Designing a minibinder against a bacterial metallo-beta-lactamase domain protein

This site on bacterial metallo-beta-lactamase domain-containing protein 1 posed a problem of mixed chemistry. It consisted largely of loops, in which aromatic, aliphatic and proline side chains lay among charged groups and exposed backbone. A binder had to cover the nonpolar surface without stranding the polar groups beside it. All structures and outcomes here were computed by a model, and none was measured.

Target sequence: MSTTVHLLHAGYARDGGRVGGSVTLVRDGDALIVADPGMVARRGLILEPLAALGVAPEAVTHVFLSHHHPDHTVNIALFPNAEVVDFWARYRDDLWLDHDGDGHELAPHSRLWLTPGHTEEDATLVVEADDATYALTHLWWFGDRTPVIDPLAFDQAGIEHGRERVLAAADIVIPGHGEPFRVRG

Starting binder, 68 residues: MTREQKLARIKELAKVLKPELQEKVVEVAENGPDEDFDQLFQLLMVLVARGGPQGEAAKEILREKFPN

In silico complex, binder last:
Amino acid sequence: MSTTVHLLHAGYARDGGRVGGSVTLVRDGDALIVADPGMVARRGLILEPLAALGVAPEAVTHVFLSHHHPDHTVNIALFPNAEVVDFWARYRDDLWLDHDGDGHELAPHSRLWLTPGHTEEDATLVVEADDATYALTHLWWFGDRTPVIDPLAFDQAGIEHGRERVLAAADIVIPGHGEPFRVRG
Amino acid sequence: MTREQKLARIKELAKVLKPELQEKVVEVAENGPDEDFDQLFQLLMVLVARGGPQGEAAKEILREKFPN
Repeated sequence: MSTTVHLLHAGYARDGGRVGGSVTLVRDGDALIVADPGMVARRGLILEPLAALGVAPEAVTHVFLSHHHPDHTVNIALFPNAEVVDFWARYRDDLWLDHDGDGHELAPHSRLWLTPGHTEEDATLVVEADDATYALTHLWWFGDRTPVIDPLAFDQAGIEHGRERVLAAADIVIPGHGEPFRVRG
Repeated sequence: MTREQKLARIKELAKVLKPELQEKVVEVAENGPDEDFDQLFQLLMVLVARGGPQGEAAKEILREKFPN
């Protein structure tokens, strides 16, 4: 089975208070994981790329949350059958279930890393896809090195530590509010 | 807006941040490369626009210190 990563929506932060979150689909074995279904200008910007990839909202098996700010969470309900996975736990309907913490395997090539810093509860999804290793993360907002100082940081040193860990493992980073960027050597 | 005007705003807006970030933000704005300065200014303007307690405090700072 192939493991693939598809950016559904590139995030942004624009003048006039317009904020879009990056939204990503991961196919890994039987898992269809949507990462950070958050703020978009209209829901079609999530749903139309999914439909183009042959994925109905009801077929999504997991939602991964990098953290709990609304710009990354407000559209979770688009995926009625998904198990939600975050820093703390797995959530399915009214069940609150444990996971293995740092290194937890969501799917055969997709692992949860605990990377607190922007918030106390930030996580990163690391995906060893067929073409590259991806990190889906809010350790960066826009692109490489950005922001240099996170003005909302719970722990700036934690962000810097998490960035080092991701840069040592991943080929491509999908940041919270920007285009994917390739890790430089 | 000139770099000096932006810098003055960064210094005042830094006051709405956690204490441990305030000096780091000012250091980057004063001594960092232009790319980091421009990004930092943009981030703080987004903070002003977003609202919430921190954003409202930032708006009040701008009204009080830079009234025109």

Each trial made replacements in the parent, the binder that had ranked best up to that point.

Trial 1. L17V and K18S changed a binder loop, and L47F changed helix 3. L17 had packed on target P151, K18 had hydrogen-bonded to the backbone of target A153 and F154, and L47 had grazed target L152. Predicted affinity fell. The model could not place the variant with confidence. The shorter loop side chains may have lost their reach, but the phenylalanine could also have been responsible.

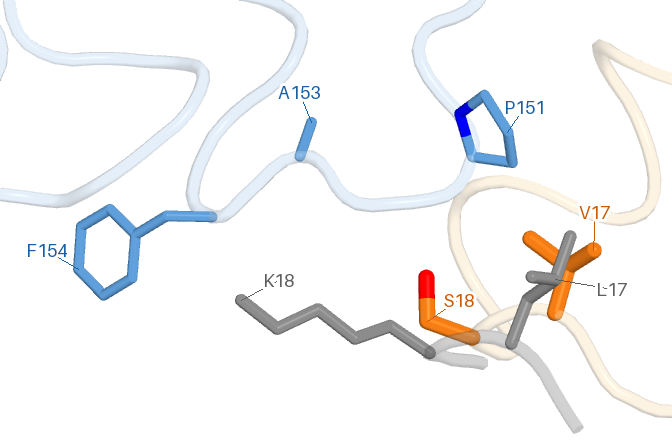
K18S and L17V are shown near target P151, A153 and F154, with old side chains gray, new ones orange and target residues blue. The close-ups each come from a single predicted structure, whose polar contacts are dashed; the text counts only contacts that most of the models share.

Trial 2. E27K, E35A and Q42I were made together. E27 had no steady contact, E35 had brushed target R145, and Q42 had hydrogen-bonded to the backbone of target A13. By the model, the variant was less likely to bind, and its position was uncertain. Isoleucine cannot form that side-chain hydrogen bond, though removing two acids also altered the binder's charge.

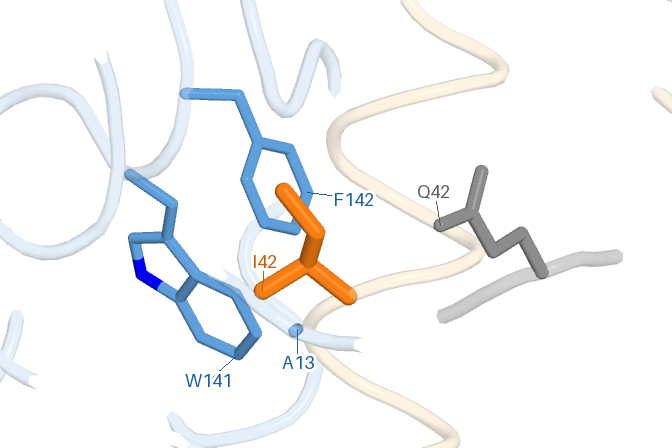
Q42I is shown near target A13, W141 and F142, with the variant laid onto the parent's pose.

Trial 3. Q39D, Q42E and Q54M replaced glutamines that had, respectively, packed on target T146, bonded to the target's A13 backbone and skimmed target P151 and L152. Predicted affinity was essentially unchanged, and the parent was kept. D39 still packed on T146 and M54 only grazed L152, while E42 sat near the like charge of target D15. Any repulsion there was apparently small or offset.

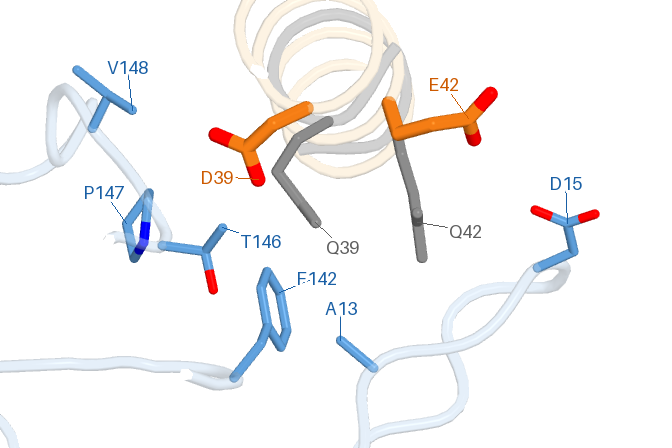
Q39D and Q42E are shown with target A13, D15, F142, T146, P147 and V148.

Trial 4. Q39N shortened a helix 3 side chain that had rested on target T146. Predicted affinity rose sharply, and the variant became the parent. N39 packed on target F142 as well as T146. Binder L44 and L47 gained packing on target P151 and L152, respectively, although binder K18 lost its bond to target A153. The shorter, still neutral amide probably let the helix settle more closely against the loop.

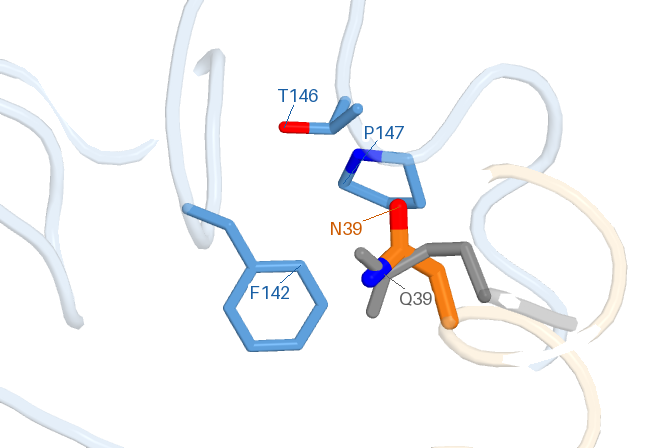
Q39N is shown with target F142, T146 and P147.

Trial 5. The replacements were L17E, L21F and E35Y. In the parent, L17 had lain against target P151 and L21 against target Q156, while E35 had formed a salt bridge with target R145 and packed on target T146. The set was expected to reduce affinity greatly, and no reliable pose emerged. A carboxylate beside a proline ring was one plausible cost, inseparable here from the added aromatic bulk and the missing bridge.

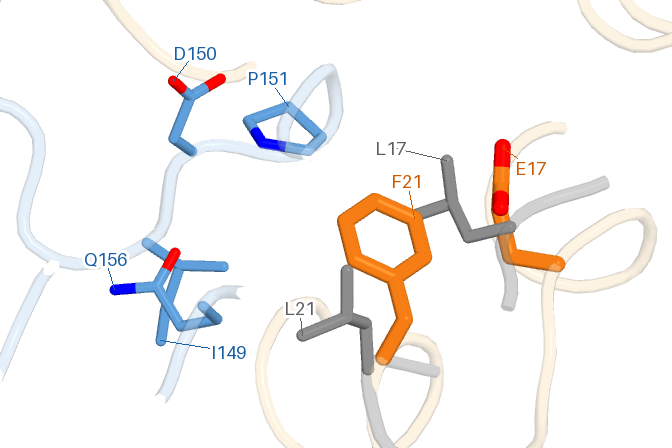
L21F and L17E are shown near target I149, D150, P151 and Q156, with the variant overlaid on the parent's pose.

Trial 6. K24L, N39E and R50E were combined. K24 had packed on target I149, N39 on target F142 and T146, and R50 had lightly touched target L152. The model judged the variant far less likely to bind and found no convincing placement. Position 39 had regained glutamine's length, and all three replacements made the binder more negative, which may have suited a site with several aspartates poorly.

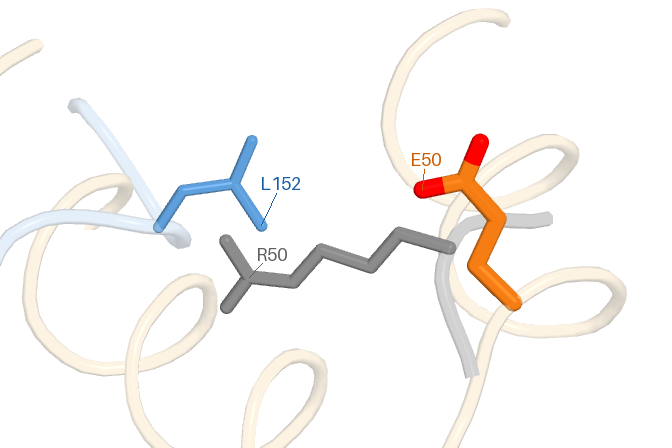
R50E is shown near target L152, with the variant superposed on the parent's pose.

Trial 7. D36W, N39L and V46I all lay in helix 3. D36 had paired with target R145 and packed on target V148, N39 had met target F142 and T146, and V46 had touched target L152. Predicted affinity dropped steeply, and the complex could not be modelled confidently. Larger nonpolar groups may have crowded the helix against the loop, but no single replacement could be blamed.

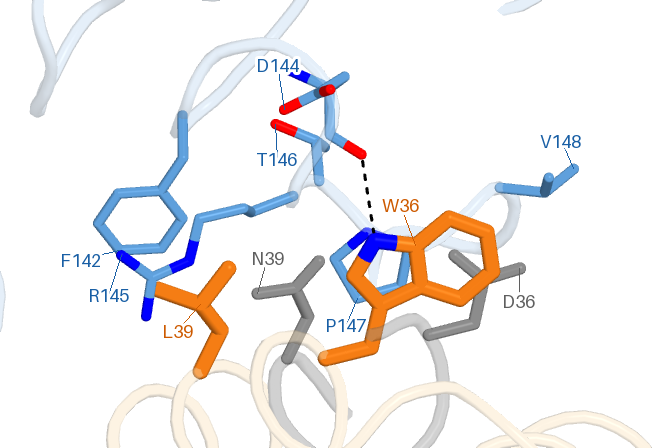
N39L and D36W are shown with target F142, D144, R145, T146, P147 and V148.

Trial 8. Q54R added a positive charge in helix 4, where the glutamine had made no steady target contact. By the model, binding became much less likely. The variant had no dependable pose, and the parent's contacts offered no explanation for so large an effect.

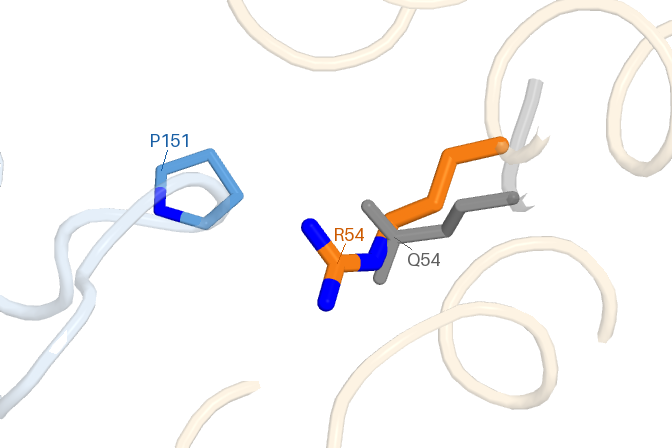
Q54R is shown near target P151.

Trial 9. L43N put an amide in place of a leucine that had packed on target W141, F142, P147 and P151. This was expected to reduce affinity substantially. N43 kept the prolines but lost both aromatic rings. Binder N39 also lost target F142, and binder Q42 its bond to target A13, despite gains at binder K18 and L47. This patch probably needed a nonpolar partner, since burying an amide costs it its bonds to water.

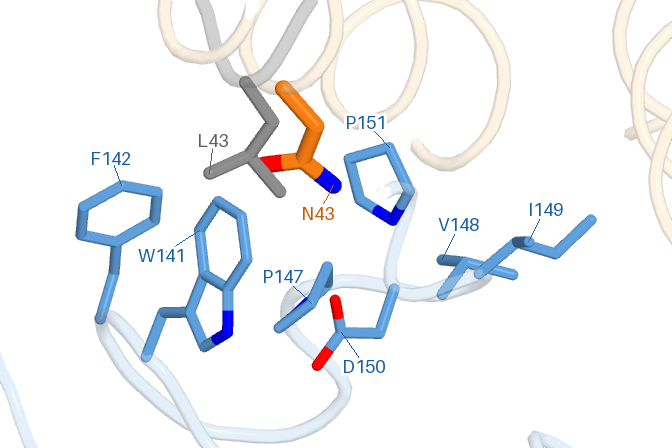
L43N is shown with target W141, F142, P147, V148, I149, D150 and P151.

Trial 10. E35L, L40I and Q42W came next. E35 had bridged to target R145 and touched target T146, and L40 had packed on target P151. Q42 had bonded to the target's A13 backbone and packed on A13 and target F142. Predicted affinity fell a long way, with no trustworthy pose. The bulky tryptophan or the lost polar contacts might have accounted for it.

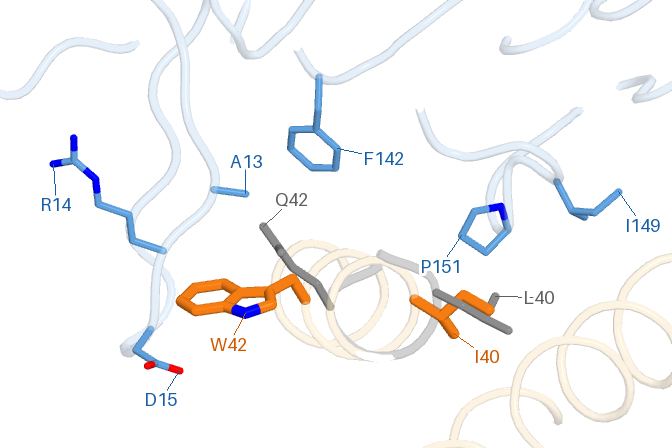
Q42W and L40I are shown with target A13, R14, D15, F142, I149 and P151.

Trial 11. E35K reversed the charge of the glutamate that had paired with target R145 and packed on target T146. The variant was less likely to bind, by the model. K35 kept T146 and bonded to the backbone of target D144, and binder N39 gained a hydrogen bond to T146. However, both binder E35 and D36 had now lost their salt bridges to R145, and in this parent the new bonds apparently did not compensate.

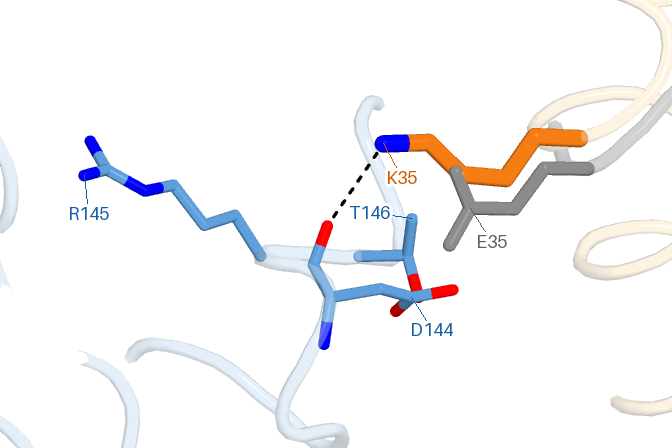
E35K is shown with target D144, R145 and T146.

Trial 12. E35K and Q54R were combined with L43I. E35 had contacted target R145 and T146, L43 had covered target W141, F142, P147 and P151, and Q54 had no steady partner. Together they were expected to enhance affinity, and all three entered the parent. I43 kept the leucine's contacts and added target L152. K35 packed on target D144 and T146 and bonded to the D144 backbone, while binder N39 hydrogen-bonded to both residues. Binder V25 reached target P151, the R145 bridges were lost, and R54 had no steady contact. Since E35K and Q54R had each lowered predicted affinity alone, a better fit of isoleucine was a reasonable guess, but L43I was never tested by itself.

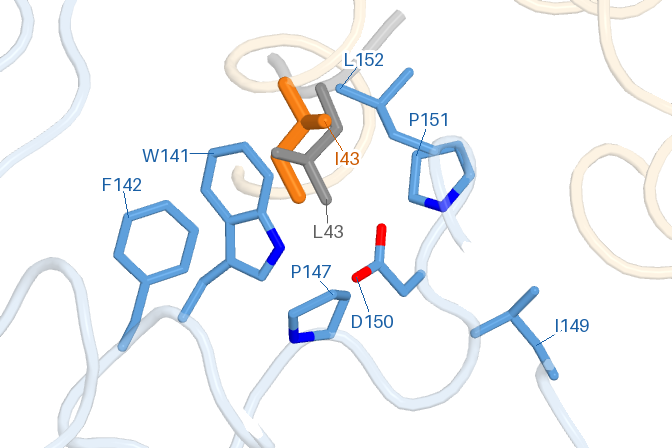
L43I is shown with target W141, F142, P147, I149, D150, P151 and L152.

Trial 13. R3K, D36E and L40I were introduced. R3 had no steady contact, D36 had packed on target V148, and L40 on target P151. Predicted affinity rose, and all three were carried forward. E36 packed along target T146, P147 and V148 and bonded to the V148 backbone, probably helped by its extra length. I40 touched P147 as well as P151, while K3 stayed out of contact. Elsewhere binder K18 gained packing on target F154, binder L21 and L44 left P151, and binder N39 stopped packing on T146. The outcome also suggested that L40I was not the main obstacle in trial 10.

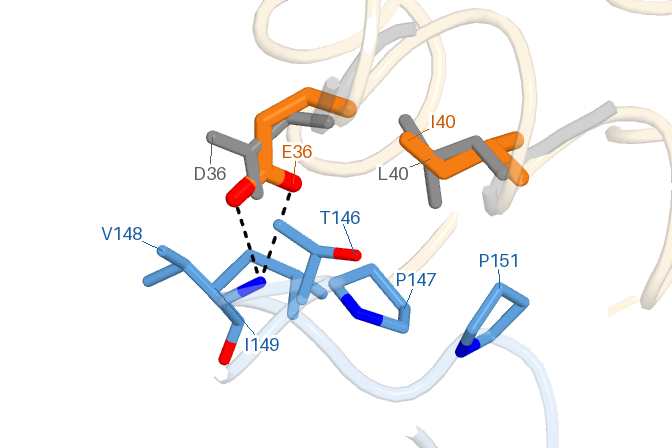
D36E and L40I are shown with target T146, P147, V148, I149 and P151.

Trial 14. K18D was paired with I43V. K18 had packed on target F154 and bonded to its backbone, and I43 had covered target W141, F142, P147, P151 and L152. The model rated this variant less likely to bind. V43 retained all those partners, but D18 only brushed target A153 and F154. Binder K24 and I40 lost packing, while binder L21, V46 and R50 gained contacts. The short aspartate was the likelier cause, as it could neither donate lysine's hydrogen bond nor match its reach.

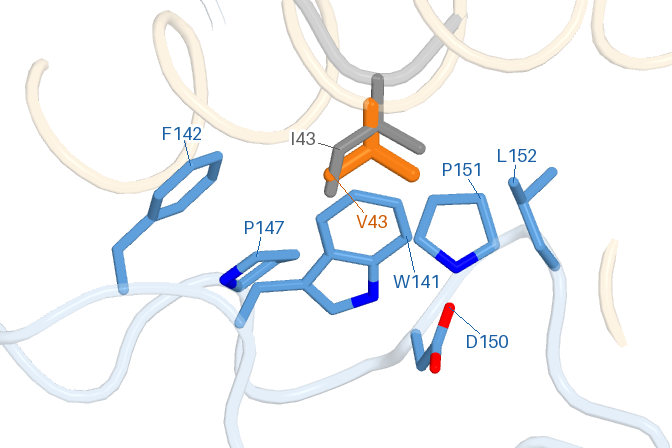
I43V is shown with target W141, F142, P147, D150, P151 and L152.

Trial 15. L21R, Q42E and R54W were tried together. L21 had packed on target Q156, Q42 had packed on target R14 and hydrogen-bonded to target D15, and R54 had grazed target L152. Predicted affinity fell markedly, and the binder's placement was unresolved. E42 may have repelled D15, but it had been tolerated in trial 3, so the other replacements or the changed parent probably mattered.

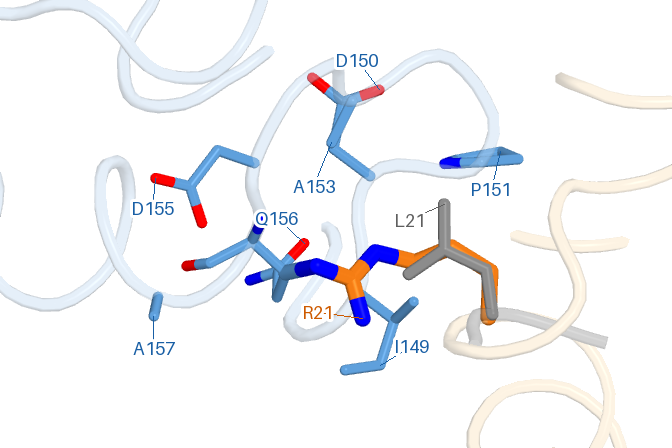
L21R is shown with target I149, D150, P151, A153, D155, Q156 and A157.

Trial 16. Q42M was made alongside I43V. Q42 had contacted target R14 and D15, and I43 the target patch of W141, F142, P147, P151 and L152. The pair was expected to enhance affinity and was kept. M42 packed on target A13 and R14, and V43 held the whole patch. Binder V28 gained target I149, binder E36 bonded to the I149 backbone, and binder N39 regained packing on target T146, although binder K35 and E36 lost some packing. Flexible methionine may have fitted the strand well enough to offset the lost hydrogen bond, but neither replacement was isolated.

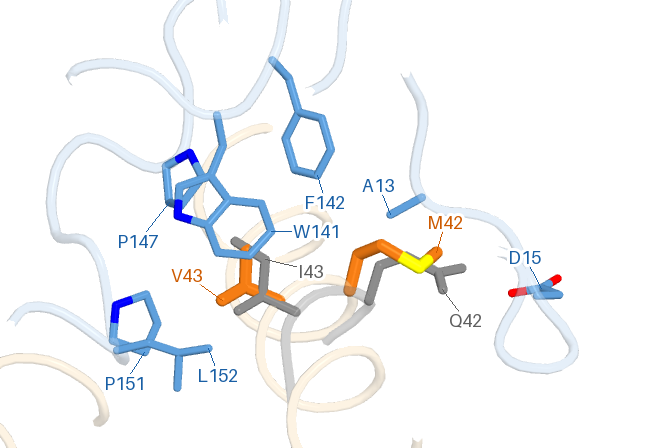
I43V and Q42M are shown with target A13, D15, W141, F142, P147, P151 and L152.

The trial 16 variant was the best overall, with a confidently modelled interface and a predicted affinity far above that of the start. It carried R3K, E35K, D36E, Q39N, L40I, Q42M, L43V and Q54R.

Final binder: MTKEQKLARIKELAKVLKPELQEKVVEVAENGPDKEFDNIFMVLMVLVARGGPRGEAAKEILREKFPN

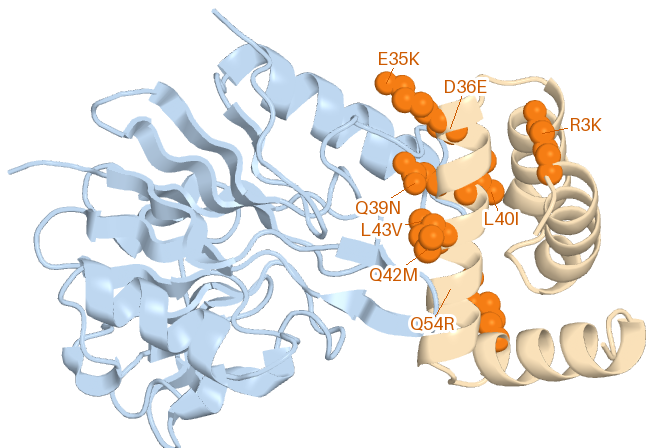
The final complex is shown with the target pale blue, the binder pale orange and side chains that differ from the start as orange spheres.

The predictions favored an interface carried by binder helix 3, with a compact aliphatic residue such as isoleucine or valine at 43 against target W141, F142, P147, P151 and L152. Binder L17, V25 and I40 added cover on target P151, V28 on I149, V46 on V19 and W141, and L47 on L152. At binder position 42, methionine suited target A13 and R14.

Around that core, the predictions favored polar side chains of suitable length. The clearest case was asparagine at binder position 39, beside target F142, D144 and T146. Glutamate at 36 reached the target's V148 and I149 backbone, lysine at 18 its F154 backbone, and arginine at 50 its H69. Salt bridges to target R145 were dispensable in the right background.

The model argued most directly against asparagine at binder position 43. Shortening K18, adding acids at 17 or 50, and placing aromatics at 36 or 42 also accompanied lower predicted affinity, though only in combinations. E35K and Q54R were unfavorable alone and were retained only together with a change at 43.